The target is RNA polymerase sigma-70 factor (ECF subfamily) from Anseongella ginsenosidimutans.

Target sequence: MAVKTTNENPFSDEQLLERLKNGDQTAFAMIYDRYAADLIWYGSKKLSSLEEARDLVHDLFVEFWDKRERIHINSSFKSYLFSAARYRIIDHIRKNARRDYYAAVINLLDLETDDSTHDDILFRDLSKIAESEIDKLPPRTREIFRLSRQRQLSVREIARELNLSDQTVKNQLSAALRKLKPAIQKIAKNFIFL

Starting minibinder sequence: SRRKRMLEEILETAERMLKEGEVDPDEILMAIISAIIIGSAVLALALLPLFGIVFEIEENGDEDLEDIAKRIIKESLEDLIEAIEEEIEKEE

Nothing here was measured: all structures and effects on binding are computed predictions.

## Mutant 1

Met6Val, Ala41Pro and Phe55Lys together are predicted to weaken binding relative to the starting design. In binder helix 1, the shorter Val6 keeps target Gln152 but loses Arg149. In helix 3, Pro41 still touches target Phe123, though proline may strain the helix. Lys55 gives up packing against target Gln185 and Lys189 and brings a positive charge near Lys181, which may repel it.

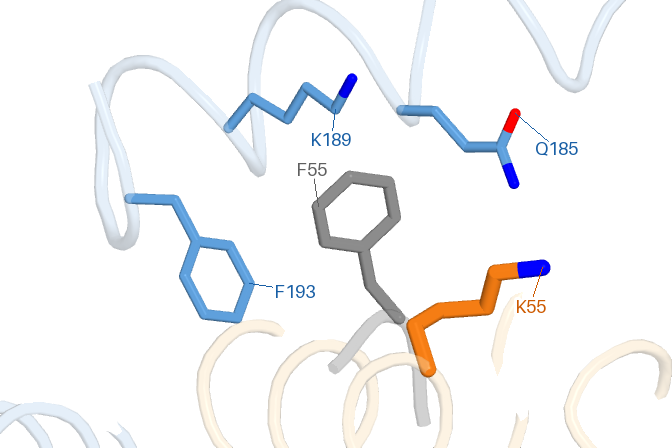
Phe55Lys with target Gln185, Lys189 and Phe193; close-ups show old side chains in gray, new ones in orange and target residues in blue. Here and below, any dashes link polar atoms that lie close in one sampled model; the text goes by what most predictions agree on, which may be fewer bonds.

## Mutant 2

Arg2Lys, Ile32Leu and Ile37Val leave predicted binding about unchanged, and are not kept. Binder Lys2 retains a backbone hydrogen bond to target Gln152 but loses arginine's bond to the Gln150 backbone. In helix 2, Leu32 only grazes target Ile184, while Val37 preserves packing against Arg149 and Gln150. A new salt bridge from binder Asp26 to target Lys181 may offset the losses.

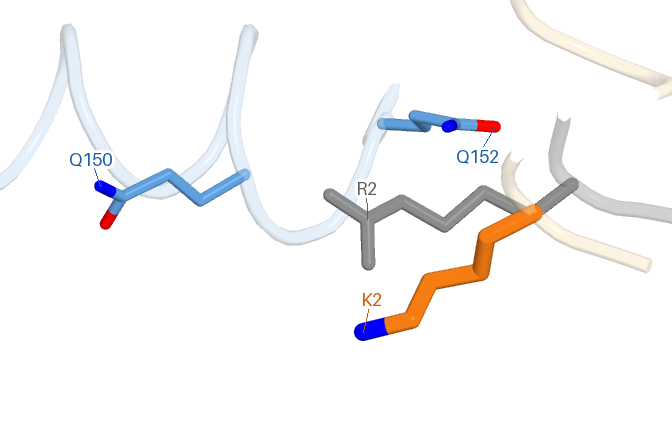
Arg2Lys with target Gln150 and Gln152.

## Mutant 3

Leu43Phe, Ala44Glu and Ala46Glu, all in binder helix 3, are predicted to destabilize the complex severely. No reliable binding arrangement emerges. Of the original residues, only Ala44 makes steady contact, against target Phe123. A larger, charged glutamate could fit poorly beside that ring, although the other swaps might disturb the binder's own fold.

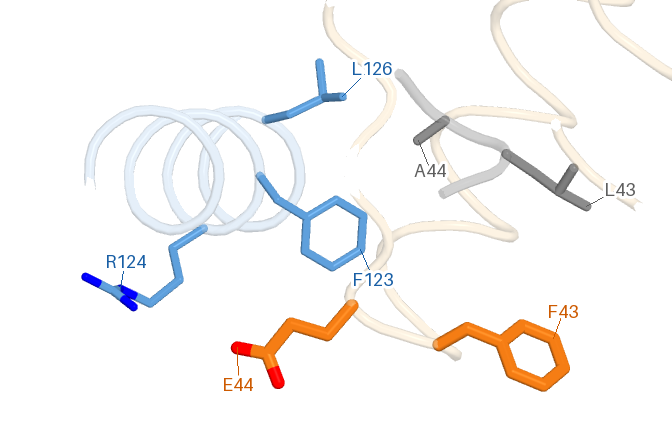
Ala44Glu and Leu43Phe laid onto the earlier design's pose, with target Phe123, Arg124 and Leu126.

## Mutant 4

Combining Ala41Leu, Leu48Thr and Ile53His is predicted to weaken binding greatly. The mutant cannot be placed with confidence, so only the old contacts offer clues. These helix 3 positions rest on target Phe123, on Ala188 and Phe191, and on Ile90, respectively. Polar threonine and histidine plausibly suit those nonpolar surfaces poorly.

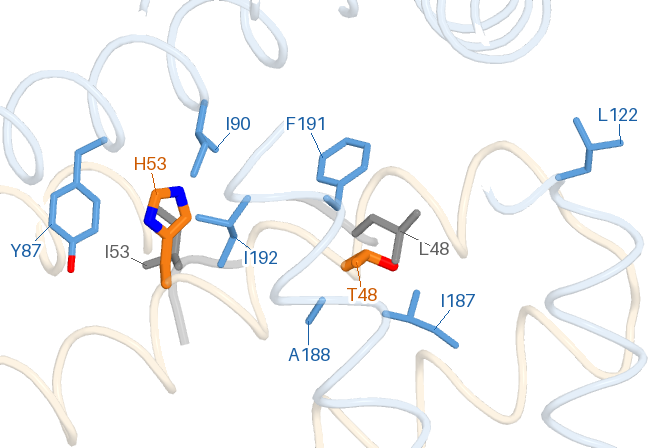
Leu48Thr and Ile53His with target Tyr87, Ile90, Ile187, Ala188 and Phe191.

## Mutant 5

With Ile37Asp and Leu65Met, binding is predicted to strengthen, making this the best design so far. Binder Asp37 trades packing on target Arg149 and Gln150 for a faint contact with Arg149. In the loop before helix 4, Met65 covers the same target patch as leucine: Tyr80, Ser83, Ala84 and Tyr87. The swapped residues' contacts do not explain the gain, but new links from binder Asp26 to target Lys181 and binder Asp62 to target Ser83 may contribute.

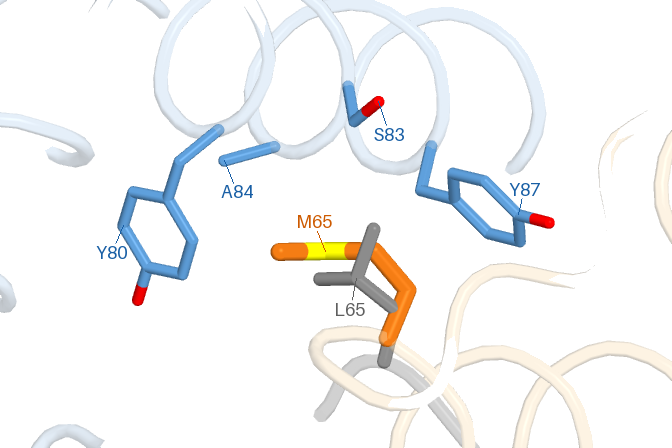
Leu65Met with target Tyr80, Ser83, Ala84 and Tyr87.

## Mutant 6

Ala35Gly, Phe51Leu and Met65Ile are predicted to destabilize the complex relative to mutant 5. The binder shifts, and Gly35 in helix 2 loses a marginal contact with target Phe123. In helix 3, Leu51 abandons target Ile184 and Gln185. Ile65 retains only target Ser83, suggesting that a side chain branched next to the backbone covers this aromatic patch less well.

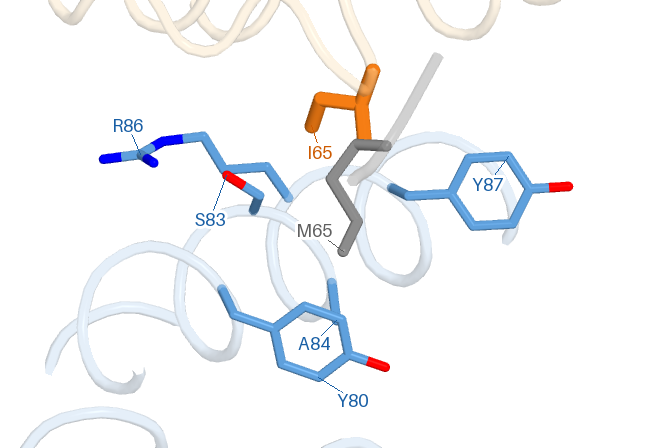
Met65Ile with target Tyr80, Ser83, Ala84, Arg86 and Tyr87.

## Mutant 7

Weaker binding is predicted for Phe51Met, Asp64Asn and Ile72Trp. Binder Met51 also fails to hold target Ile184 and Gln185. In the loop, neutral Asn64 loses aspartate's hydrogen bonds to target Asn74 and Ser75. Trp72 in helix 4 adds packing on target Ile90 and Arg94 and a hydrogen bond to Asp91, apparently too little to compensate.

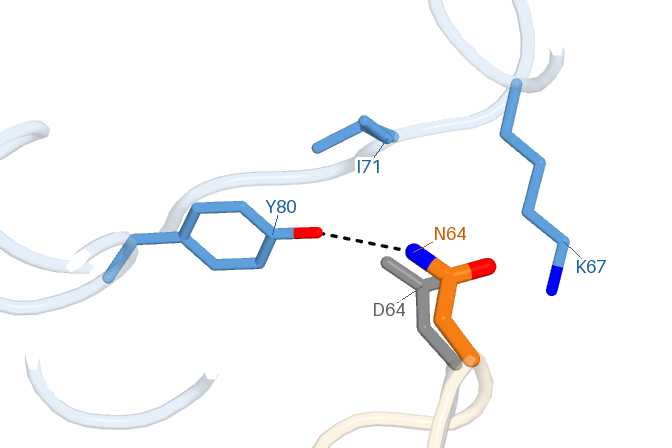
Asp64Asn, with the old binder laid onto the new pose, beside target Lys67, Ile71 and Tyr80.

## Mutant 8

Ser40Ala and Phe55Thr have no appreciable predicted effect on binding, so mutant 5 remains the best design so far. Binder loop position 40 just brushes target Phe123 either way. Thr55 rests against target Gln185 as phenylalanine does, suggesting that this contact needs no aromatic ring.

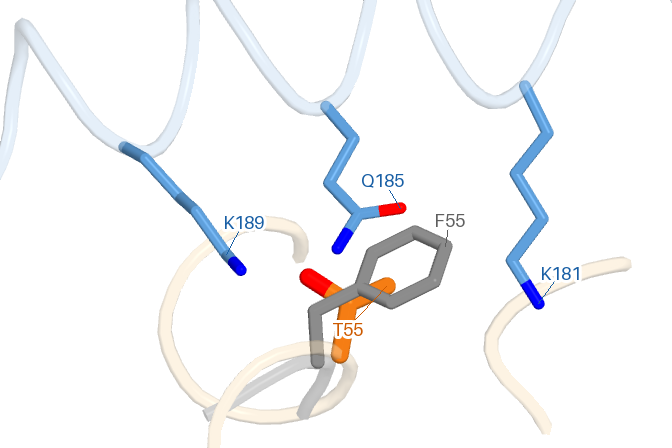
Phe55Thr with target Lys181, Gln185 and Lys189.

## Mutant 9

Pro49Trp, Glu63Ser and Ile72Trp are predicted to leave the complex about as stable, and are not carried forward. In binder helix 3, Trp49 extends proline's contact with target Phe191 to Ile90, Arg94 and Ile192. Loop residue Ser63 hydrogen-bonds to target Asn74, and Trp72 again bonds to target Asp91. However, binder Asp62 and Asp64 lose hydrogen bonds to target Ser83 and Ser75, possibly cancelling these gains.

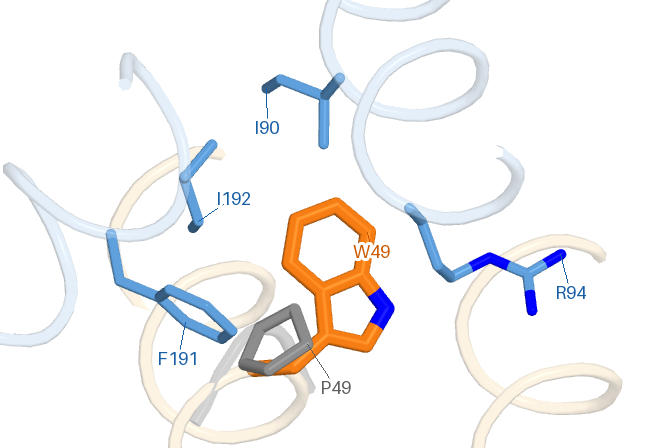
Pro49Trp with target Ile90, Arg94, Phe191 and Ile192.

## Mutant 10

The helix 3 swaps Leu45Tyr, Leu48Ala and Pro49Ala are predicted to weaken binding. Binder Tyr45 reaches beyond target Leu122 to Ala97, Tyr101 and Phe191. Ala48, though, loses target Ile187 and Ala188, and Ala49 scarcely reaches Phe191. The two alanines probably leave this hydrophobic surface underfilled.

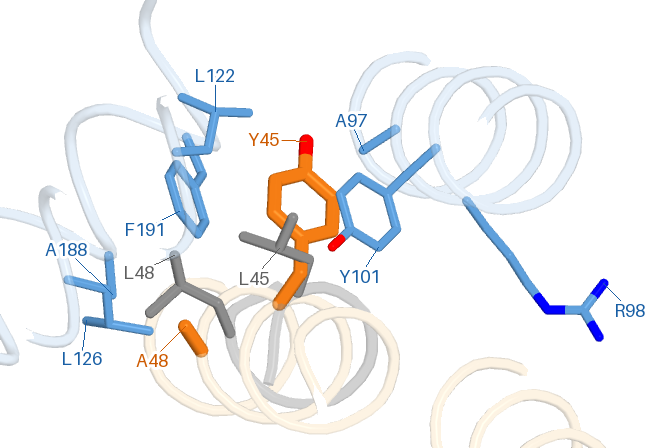
Leu45Tyr and Leu48Ala with target Ala97, Tyr101, Leu122, Ala188 and Phe191.

## Mutant 11

Met30Tyr, Ile33Trp and Glu75Gln yield a complex predicted to be less stable. In binder helix 2, Tyr30 keeps target Leu177 but loses Arg149, while Trp33 spreads from Phe145 onto Leu180 and Ile184. In helix 4, Gln75 relieves a like-charge pairing with target Asp91 but reduces the Arg94 salt bridge to a hydrogen bond. That trade, or crowding by the two rings, could be responsible.

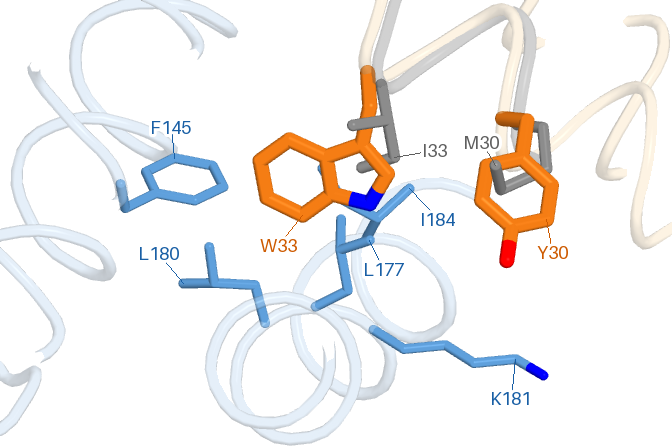
Ile33Trp and Met30Tyr, with the old binder laid onto the new pose, beside target Phe145, Leu177, Leu180 and Ile184.

## Mutant 12

Ala41Lys, Pro49Gln and Asp79Phe are predicted to stabilize the complex, and this mutant becomes the best design so far. Binder Lys41 keeps target Phe123, reaches Asp119 and forms a salt bridge with Asp120, a pairing unavailable to proline or leucine. Gln49 adds target Arg94 to its Phe191 contact. In helix 4, Phe79 exchanges a salt bridge with target Arg94 for packing against Arg98, Tyr101 and Tyr102. Charge complementarity and aromatic packing may both help, but no swap is isolated.

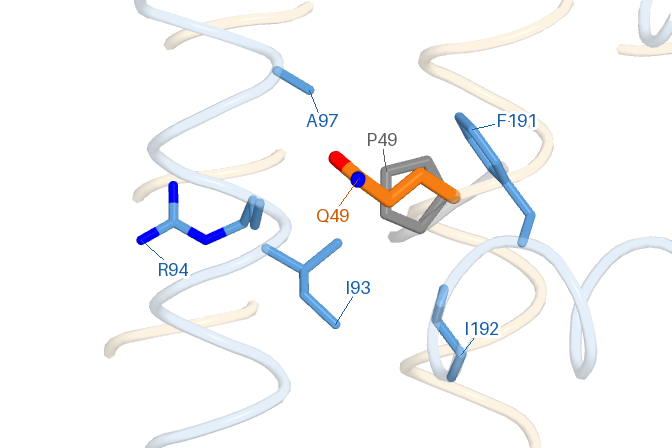
Pro49Gln with target Ile93, Arg94, Ala97, Phe191 and Ile192.

## Mutant 13

Adding Glu9Lys, Asn60Ile and Met65Phe is predicted to strengthen binding further, and all are carried forward. In binder helix 1, Lys9 lies against target Gln152 instead of pairing with Arg149. In helix 3, Ile60 packs on target Ser83, Arg86 and Tyr87, where asparagine makes only glancing contact. Phe65 keeps methionine's partners, including target Tyr80 and Tyr87. Fuller nonpolar coverage of this target helix is a plausible explanation.

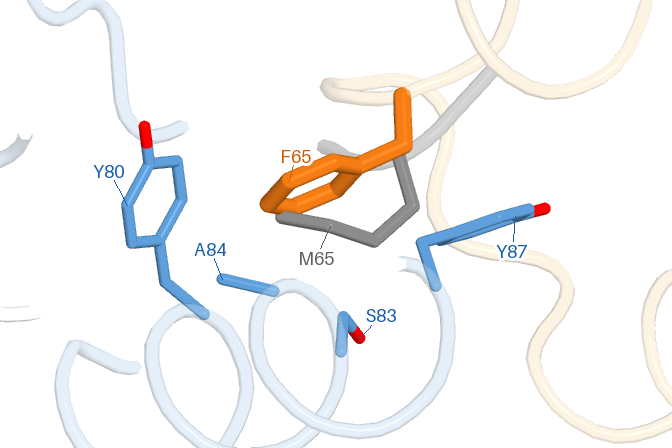
Met65Phe with target Tyr80, Ser83, Ala84 and Tyr87.

## Mutant 14

Phe51Tyr, Ile60Tyr and Ala69Val are predicted to weaken binding sharply compared with mutant 13. Binder Tyr51 keeps target Ile184 and Gln185, and Val69 in helix 4 keeps target Tyr87. Tyr60 retains target Arg86 but loses Ser83 and Tyr87, and binder Ile57 also leaves Tyr87. Extra bulk may disrupt this patch, though the contacts hardly explain so large a drop.

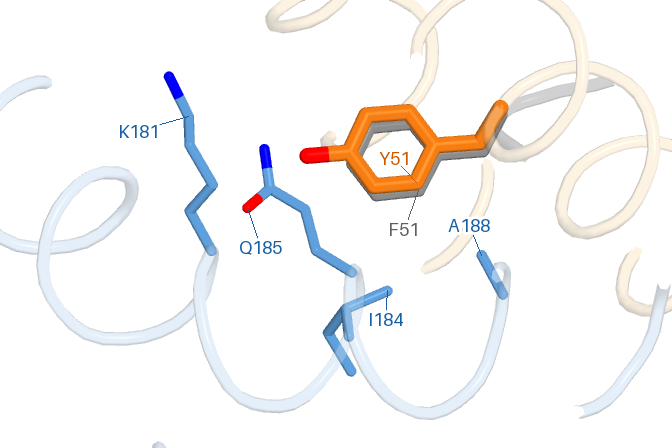
Phe51Tyr with target Lys181, Ile184, Gln185 and Ala188.

## Mutant 15

Strong destabilization of the complex is predicted for Met6Pro, Ile36Glu and Glu86Trp. The binder moves, and none of the new side chains holds a steady contact. Pro6 loses target Gln152 and may distort helix 1. In helix 2, Glu36 loses target Leu126 and Ser127, plausibly because a charge suits that packing site poorly. Trp86 in helix 4 gives up slight contacts with target Tyr101 and Val105.

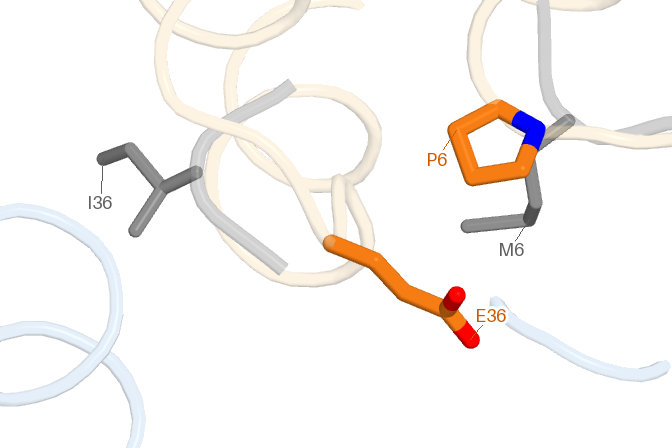
Ile36Glu and Met6Pro, with the old binder laid onto the new pose and no target residue close enough to draw.

## Final design

Mutant 13 is the overall best, predicted to bind far more strongly than the starting design, through a confidently modelled interface. It carries Glu9Lys, Ile37Asp, Ala41Lys, Pro49Gln, Asn60Ile, Leu65Phe and Asp79Phe.

Final sequence: SRRKRMLEKILETAERMLKEGEVDPDEILMAIISAIDIGSKVLALALLQLFGIVFEIEEIGDEDFEDIAKRIIKESLEFLIEAIEEEIEKEE

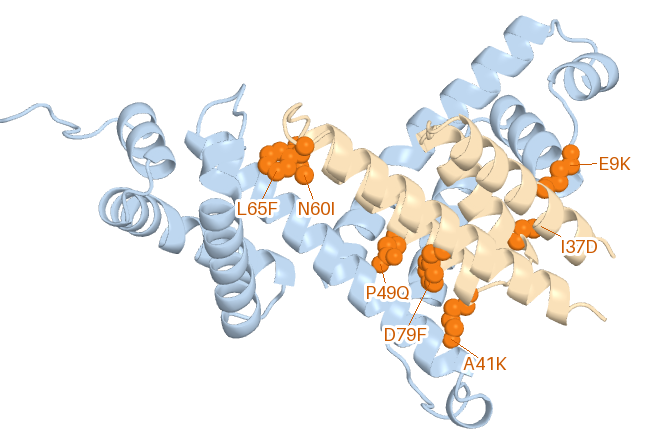
The whole final complex, with the target in pale blue, the binder in pale orange and side chains differing from the start as orange spheres.

The swaps were made in groups, so preferences at single positions are inferences. The predictions favor a nonpolar core: binder Leu29, Met30 and Ile33 over target Phe145, Leu177, Leu180 and Ile184; Ile36 on target Leu126; a small Ala44 against target Phe123; and Leu48 on target Ala188 and Phe191. Binder position 51 fares best as phenylalanine, since every mutant replacing it has weaker predicted binding. The target's tyrosines appear to suit binder Ile60 and Phe65 around Tyr80 and Tyr87, and Phe79 at Tyr101.

Around this core, the predictions favor matched polar partners: binder Lys41 with target Asp120, binder Asp26 with target Lys181, binder Glu75 with target Arg94, and binder Asp62 and Asp64 with target Asn74, Ser75 and Ser83. They disfavor mutants that put acids at binder positions 36 or 44, shrink Leu48, add proline at helical positions 6 or 41, or place lysine at 55 near target Lys181. Added bulk alone is not favored, as none of the mutants with a new tryptophan or tyrosine improves predicted binding.